# Nanobody mutations at the interface with signal peptidase I

The target was signal peptidase I from Pseudonocardia, possibly represented by a single domain. Its site combined hydrophobic strand residues with loops rich in arginine.

Target sequence: MLADPQSARTRLVGRLLRIIRVQGDSMVPALHDGDRLLAVRPGPWRPLRPGVIVVGRVPAVAGGDGSALFIKRVLALPGEIARVPLDRLSAVQRSNDYRFGATIDGPDATWPVPAGHVFVKGDARDSADSVSWGAIPRGDLVGVVVARLPSS

Starting nanobody (VHH) sequence: QWQLVESGGGLVQAGGSLRLSCTASGFTVSDLLMGWYRQTAGNEREWVAFILDGGVTDYADSVEGRFTISRDNAKNTVYLQMNSLKPEDTAVYYCAATDLSSGRAIGEGYWGQGTPVTVSS

The two are predicted to dock like this:
């Protein structure tokens, strides 16, 4: 609710490729507002791995209308446990009100990732992501980021 | 230390062909997303083609059917075969690499110094 869930725009430039323009600061310091990225459509040619940056449709629970896009980092894949140290969460995220389905395990919050889903998180401490939304269906991903394009 | 070195640029007449080469040292091209980009003065760098570590390729609409990207892993080299060249293909061409094995490398990427191509009418 506090952070804008839309964090990317996209333009198709090939059969598999999109240009992504980053909106907002949810991925600082890795990405900044206005950064131009190249993303590959998800598929067997680019298997997902933890740590990749993805673009996807903002879920309805976050106010998505089917066209709003996010850009976030994959923390965990189906069958894995997403794990975020509590000191990497904002004070609001550390409360149960905003930790969708988390279990506290020592210094960490954890989430099991169901089949067909991925858990995504922004690099910034204040990010609207799976901490608030839950894991994202893989079918809602539209791109895997593979390069930053230089600014000119 | 890693390097990408482009070569094969030059002056060519419209309708002609060139093959650009990009040879890597310090890393293996088959582990990376390799791509070609081009830039004209005063404009942003434009994506041209890429090849994934599994060999899947894609092209910008403006070059589809005329340009072919390929990879020779034994020579640690990526090629751009440019056919049916037009004056609007005039640019400095850059090879670029992204390390896909880490899944985290969104930095500035690895870029060559560029090879100029001039297509005269």
């Amino acid at each position: 609710m506090l952070a804008d869930p839309q964090s990317a725009r996209t333009r198709l430039v090939g059969r598999l490729l999109r240009i992504i323009r980053v909106q907002g600061d949810s991925m600082v310091p890795a990405l900044h507002d206005g950064d131009r990225l190249l993303a590959v459509r998800p598929g067997p040619w680019r298997p997902l791995r933890p740590g990749v940056i993805v673009v996807g449709r903002v879920p309805a629970v976050a106010g998505g209308d089917g066209s709003a896009l996010f850009i976030k980092r994959v923390l965990a894949l189906p069958g894995e446990i997403a794990r975020v140290p509590l000191d990497r969460l904002s004070a609001v995220q550390r409360s149960n009100d905003y930790r969708f389905g988390a279990t506290i395990d020592g210094p960490d919050a954890t989430w099991p990732v169901p089949a067909g889903h991925v858990f995504v998180k922004g690099d910034a401490r204040d990010s609207a992501d799976s901490v608030s939304w839950g894991a994202i269906p893989r079918g809602d991903l539209v791109g895997v980021v593979v390069a930053r394009l230089p600014s000119s | 230390q890693w390097q990408l070195v482009e070569s094969g640029g030059g002056l060519v007449q419209a309708g002609g062909s060139l093959r650009l080469s990009c040879t890597a040292s310090g890393f293996t091209v088959s582990d990376l997303l390799m791509g070609w980009y081009r830039q004209t003065a005063g404009n942003e760098r434009e994506w041209v083609a890429f090849i994934l570590d599994g060999g899947v390729t894609d092209y910008a609409d403006s070059v589809e059917g005329r340009f072919t990207i390929s990879r020779d892993n034994a020579k640690n080299t990526v090629y751009l075969q440019m056919n049916s060249l037009k004056p609007e293909d005039t640019a400095v061409y850059y090879c670029a690499a992204t390390d896909l094995s880490s899944g985290r490398a969104i930095g500035e990427g690895y870029w060559g110094q560029g090879t100029p191509v001039t297509v005269s009418s």

All structures and binding effects described here were computed, and none was measured. Residues are numbered sequentially along each chain, without an antibody numbering scheme. Each candidate was made from and compared with the reference, the best design up to that point.

## CDR3 and the CDR2 tip

The first candidate carried p.Glu108Tyr in CDR3, where the glutamate had no stable contact with the target. Predicted binding was essentially unchanged, and the starting design remained the reference. The tyrosine lay against target Arg148, Leu149 and Pro150, and binder Gly107 formed a main-chain hydrogen bond with target Arg148, but the added contacts brought no evident advantage.

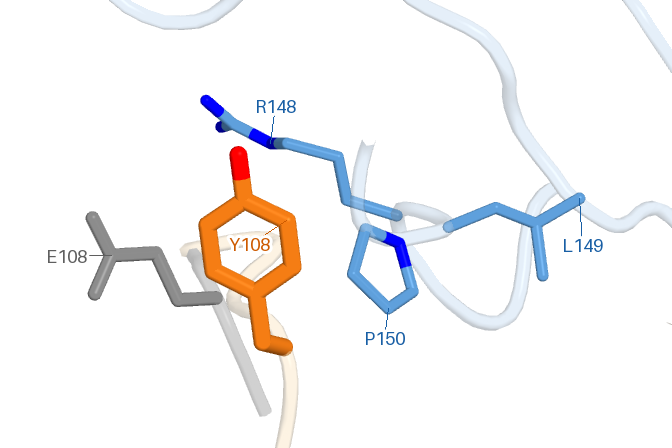
Close-up of p.Glu108Tyr, with the old side chain in gray, the new one in orange, and target Arg148, Leu149 and Pro150 in blue. The close-ups each come from a single predicted structure, whose polar contacts are dashed; the text follows the consensus of the predictions, so the two can differ.

In CDR2, p.Leu52Phe + p.Asp53Pro replaced a leucine resting on target Trp45 and an aspartate salt-bridged to target Arg46. The pair gave a predicted gain and became the reference. Phe52 reached target Val40 as well as Trp45, while Pro53 made no lasting contact. Target Arg46 instead hydrogen-bonded to the backbone of binder Arg104 and Ala105. Broader aromatic packing and the arginine's new partners may have outweighed the lost salt bridge, although neither mutation was tested alone.

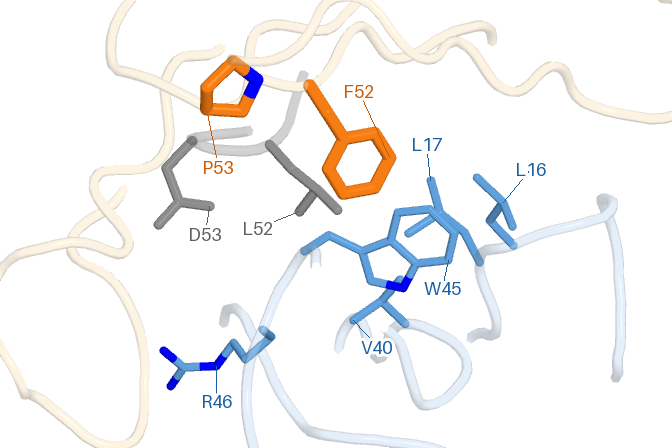
Close-up of p.Leu52Phe + p.Asp53Pro with target Leu16, Leu17, Val40, Trp45 and Arg46.

The mutation p.Gly103Pro altered a CDR3 glycine that only grazed target Arg49. A predicted gain followed, and the proline was carried forward. It packed against target Arg49, and its backbone hydrogen-bonded to target Arg46 and the main chain of Val52. Binder Leu33 also regained a contact with target Val146 that the previous change had removed. Proline restricts a backbone that glycine leaves flexible, so it may have held the loop in a suitable shape.

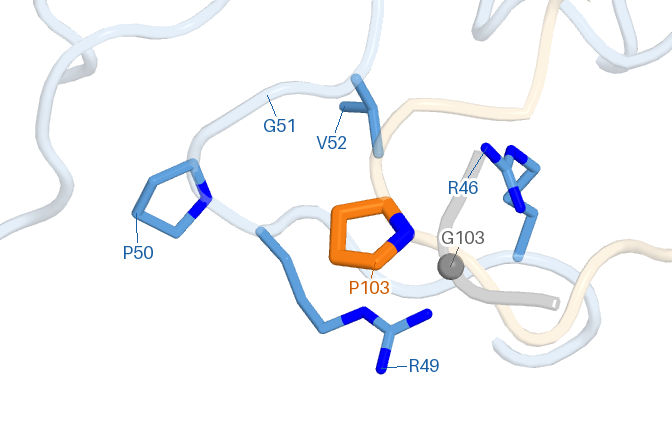
Close-up of p.Gly103Pro with target Arg46, Arg49, Pro50, Gly51 and Val52.

## The CDR2 flanks and central CDR3

The next candidate combined p.Asp58Ile + p.Thr98Tyr. In CDR2, Asp58 had lain against target Gly14, Arg15 and Leu16 and hydrogen-bonded to the backbone of Arg15, Leu16 and Leu17. In CDR3, Thr98 had brushed target Val146 and Ala147. The predicted loss was large, and both mutations were dropped. No reliable model of the complex emerged. Isoleucine cannot accept hydrogen bonds from backbone amides as a carboxylate can, which is a plausible cause, but the bulky tyrosine could also have contributed.

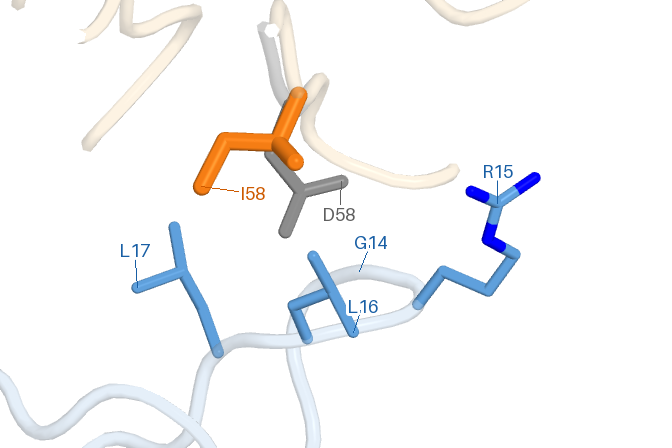
Close-up of p.Asp58Ile with target Gly14, Arg15, Leu16 and Leu17.

With p.Leu100Met, the change fell on a CDR3 leucine that packed against target Arg46 and Val146 and bonded to that arginine through its backbone. This produced a predicted loss, so leucine stayed. Methionine kept the hydrogen bond and the contact with target Val146, but target Arg46 lost both its packing at this position and its bond to binder Pro103. The branched leucine probably filled the space better than the more flexible methionine.

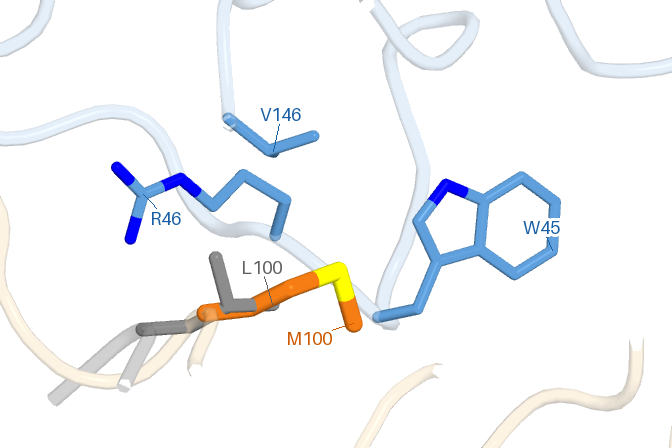
Close-up of p.Leu100Met with target Trp45, Arg46 and Val146.

The pair p.Phe50Lys + p.Ala105Leu changed a CDR2 ring seated on target Leu17 and Leu38 and a CDR3 alanine in marginal contact with target Arg46. It was discarded after a large predicted loss. The nanobody could not be placed with confidence. Burying a charge among leucines would be costly, and a larger residue at binder position 105 might crowd the loop, but these effects were not separated.

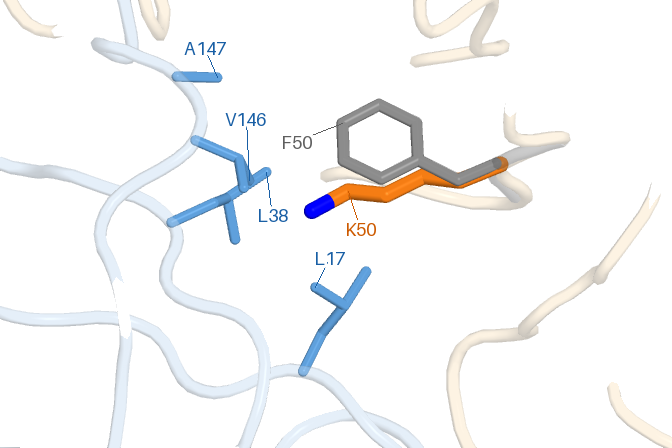
Close-up of p.Phe50Lys, laid onto the earlier design's pose, with target Leu17, Leu38, Val146 and Ala147.

Further along CDR3, p.Ile106Met replaced an isoleucine nestled against target Ile53, Val145 and Arg148. The result was a predicted loss, and the reference stood. Methionine added target Leu31 and Ala147 but left Ile53, while binder framework residues Tyr37 and Trp47 lost touch with target Leu38. The longer side chain may have shifted how the nanobody sat on the strands.

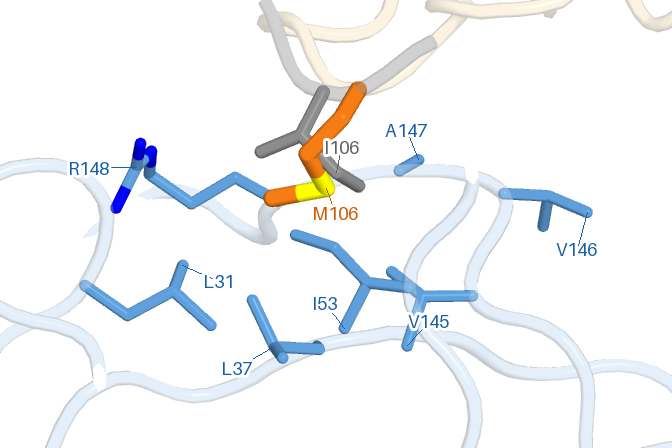
Close-up of p.Ile106Met with target Leu31, Leu37, Ile53 and Val145 through Arg148.

## Contacts with the arginine-bearing target loops

In p.Tyr59Trp + p.Ser101Glu, the CDR2 tyrosine had skimmed target Val13, Gly14 and Arg15, and the CDR3 serine had made a backbone hydrogen bond to target Arg49. The prediction showed neither gain nor loss, and the pair was not retained. Trp59 leaned on target Arg15 and Glu101 formed a salt bridge with target Arg49, while binder Pro103 lost its packing and hydrogen bonds. These changes may have offset each other.

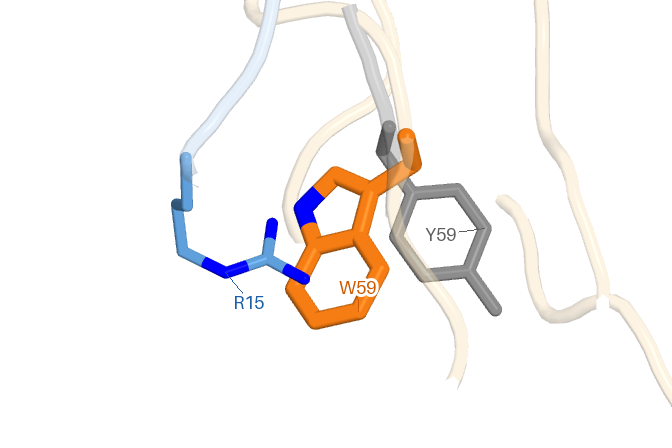
Close-up of p.Tyr59Trp with target Arg15.

The mutation p.Pro103Leu exchanged the proline that rested on target Arg49 and hydrogen-bonded to Arg46 and Val52. A predicted loss left the reference in place. Leucine still met target Arg49, but the backbone bonds at this position disappeared, as did the bond from binder Ser101 to that arginine. This suggested that the proline's benefit owed more to loop shape than to hydrophobic contact.

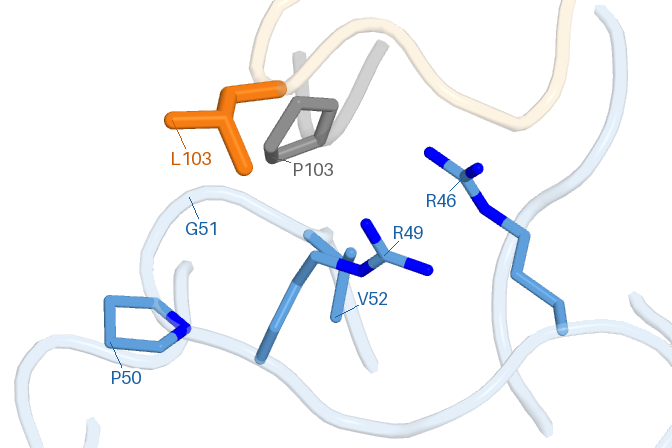
Close-up of p.Pro103Leu with target Arg46 and Arg49 through Val52.

Next, p.Leu100Gly removed the side chain lying against target Arg46 and Val146. This single mutation caused a large predicted loss and was set aside. There was no dependable bound structure to inspect. Together with the methionine result, it pointed to a need for leucine's packing, although glycine's flexibility may also have unsettled CDR3.

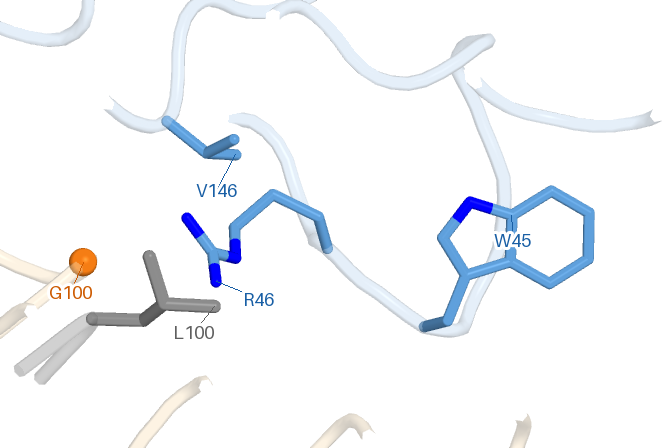
Close-up of p.Leu100Gly with target Trp45, Arg46 and Val146.

The candidate p.Asp58Phe + p.Ser102Asp replaced the aspartate bonded to the target backbone from Arg15 to Leu17 and a CDR3 serine whose backbone bonded to target Arg46. It registered a predicted loss and was not kept. Phe58 packed against target Leu16, Leu17, Val40 and Trp45 without the aspartate's hydrogen bonds, and binder Thr57 lost its bond to target Arg15. Asp102 scarcely reached target Arg46, despite their opposite charges. The added hydrophobic contact apparently did not repay the lost polar interactions.

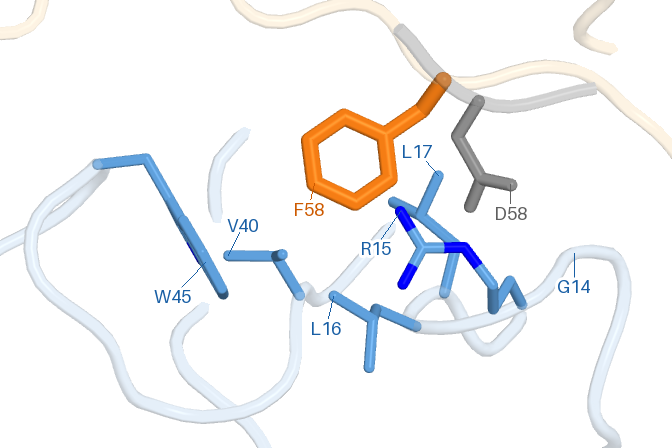
Close-up of p.Asp58Phe with target Gly14 through Leu17, Val40 and Trp45.

In p.Asp58Tyr + p.Leu100Trp, aromatic residues replaced the same backbone-binding aspartate and the leucine beside target Arg46 and Val146. A large predicted loss ruled the pair out. The binding geometry was too uncertain to assign contacts. Missing hydrogen bonds at binder position 58 and crowding at position 100 were both plausible causes.

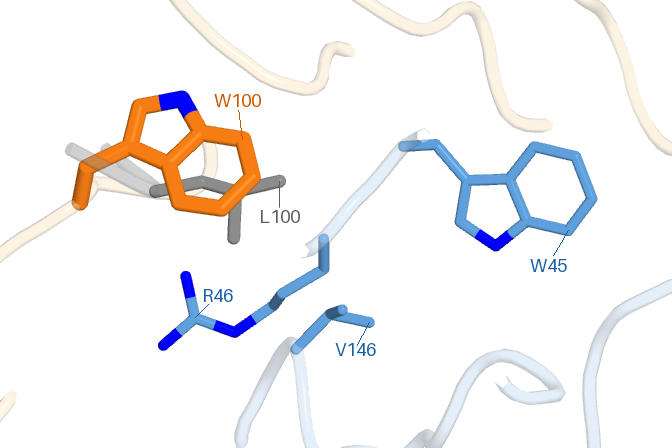
Close-up of p.Leu100Trp, laid onto the earlier design's pose, with target Trp45, Arg46 and Val146.

Within CDR3, p.Ser101Phe + p.Pro103Gly changed the serine bonded to target Arg49 and the proline engaging target Arg46, Arg49 and Val52. The outcome was a predicted loss, and neither was adopted. Phe101 made only glancing contact with target Trp45 and Pro47, as did Gly103 with target Arg49, and both positions lost their hydrogen bonds. This agreed with proline's earlier advantage over glycine, although phenylalanine may have shared in the cost.

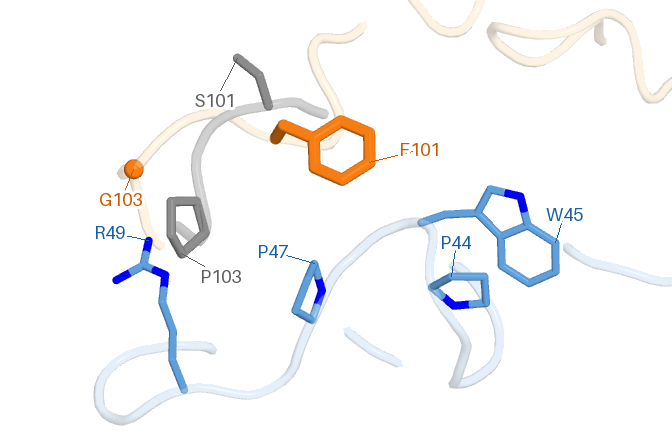
Close-up of p.Ser101Phe + p.Pro103Gly, with the old binder laid onto the new pose, showing target Pro44, Trp45, Pro47 and Arg49.

The combination p.Val56Thr + p.Pro103Glu altered a CDR2 valine that lightly touched target Leu16, along with the proline contacting target Arg46, Arg49 and Val52. It yielded a predicted gain and became the reference. Thr56 packed against and hydrogen-bonded to target Trp45. Glu103 only brushed target Arg49 and Gly51, but binder Ala105 settled against target Val52 and Ile53, and binder Ile106 reached target Leu31. Threonine adds a hydroxyl within a valine-like shape, and glutamate may suit the positively charged surroundings. Neither could be credited alone, but proline was evidently replaceable in this combination.

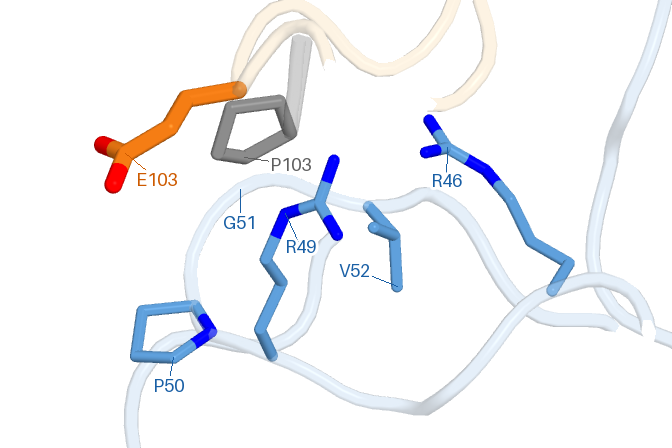
Close-up of p.Pro103Glu with target Arg46 and Arg49 through Val52.

## Around the target's C-terminal strand

In p.Leu33Ser + p.Tyr59Phe, the CDR1 leucine had rested on target Val146, while the CDR2 tyrosine had been at the fringe of target Val13, Gly14 and Arg15. The predicted loss was large, and the reference was retained. Modelling gave no trustworthy bound arrangement. Replacing a hydrophobic leucine with a small polar residue seemed the likelier cause, though removal of the tyrosine hydroxyl could not be excluded.

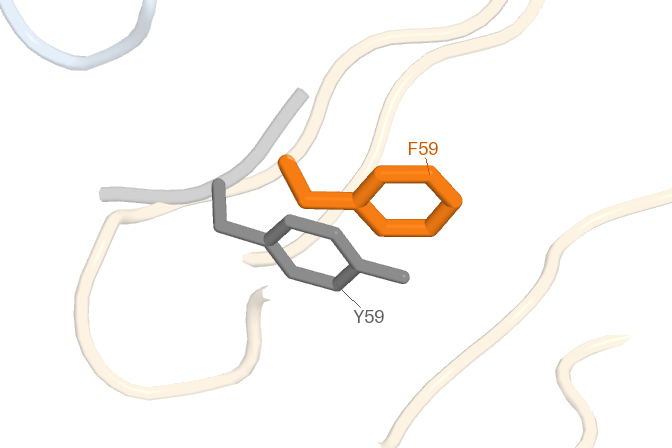
Close-up of p.Tyr59Phe, with no target residue near enough to be drawn.

The mutation p.Gly109Ile added a side chain at a CDR3 position with no persistent target contact. It brought a predicted gain and was carried forward. Ile109 packed against target Ala147. Elsewhere, binder Glu46 formed a salt bridge with target Arg36, and binder Trp47 and Phe52 reached target Ile19 and Leu16, respectively. Framework packing against target Leu38 was lost, as was the contact of binder Leu33 with target Val146. The benefit may therefore have come from a small reseating of the nanobody as well as from local packing.

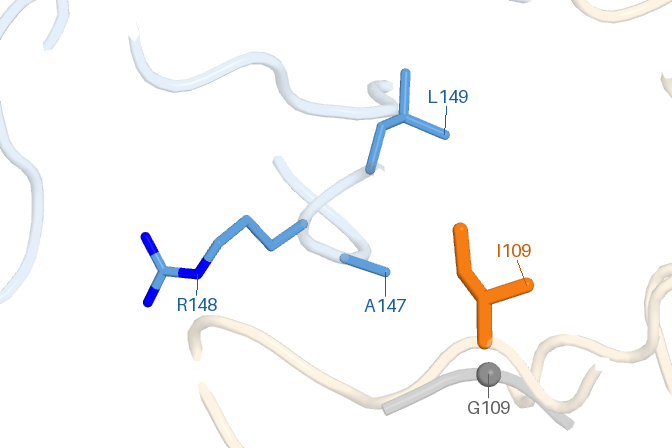
Close-up of p.Gly109Ile, with the old binder laid onto the new pose, showing target Ala147, Arg148 and Leu149.

With p.Ile109Val, the side chain against target Ala147 was shortened by one carbon. Predicted binding stayed about level, and isoleucine was kept. Valine only skimmed target Ala147, Arg148 and Leu149, while binder Trp111 gained contact with target Leu149. The position appeared to accept either branched hydrophobic residue.

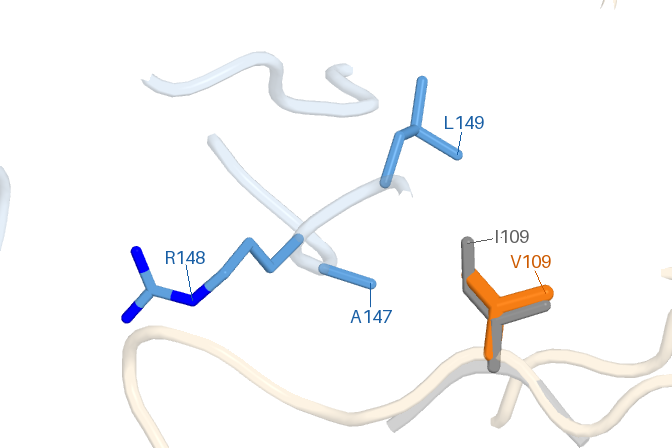
Close-up of p.Ile109Val with target Ala147, Arg148 and Leu149.

## The whole interface

The best design differed from the start by p.Leu52Phe + p.Asp53Pro + p.Val56Thr + p.Gly103Glu + p.Gly109Ile. It showed a large predicted gain over the start, and its interface was modelled with confidence.

Final sequence: QWQLVESGGGLVQAGGSLRLSCTASGFTVSDLLMGWYRQTAGNEREWVAFIFPGGTTDYADSVEGRFTISRDNAKNTVYLQMNSLKPEDTAVYYCAATDLSSERAIGEIYWGQGTPVTVSS

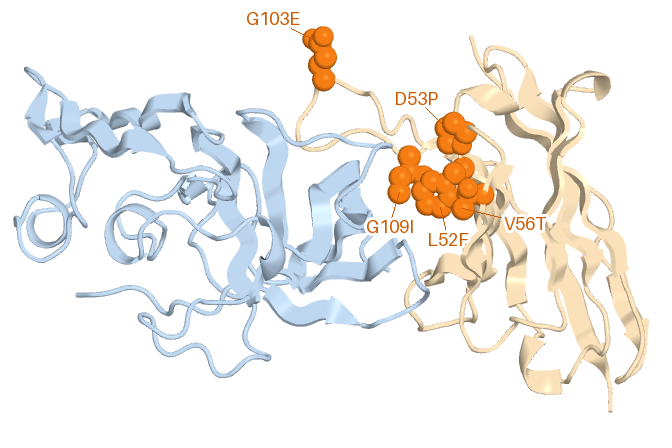
The whole final complex, with the target in pale blue, the binder in pale orange and side chains that differ from the start as orange spheres.

The predictions favored a binder that covered the target's hydrophobic strands and hydrogen-bonded to the adjoining loops. In CDR3, that meant leucine at position 100 against target Trp45 and Val146, isoleucine at 106 against target Ile53, isoleucine or valine at 109, and a backbone able to bond to target Arg46 and Arg49. In CDR2, where the evidence came from paired mutations, they favored phenylalanines at 50 and 52 over target Leu17, threonine at 56 beside target Trp45, and aspartate at 58 facing the target backbone from Arg15 to Leu17. The binder framework, which was not varied, added aromatic packing through Tyr37, Trp47 and Trp111, and salt bridges to target arginines through Glu44, Glu46 and Glu64.

The predictions disfavored methionine at binder position 100 or 106, glycine at 100, and leucine or glycine in place of proline at 103. They also disfavored every combination that replaced binder Asp58, put a charge at 50 or put serine at 33. Extra contacts alone did not ensure a predicted gain, so the pattern favored adding well-fitting side chains while preserving the central packing and the hydrogen bonds of binder Asp58.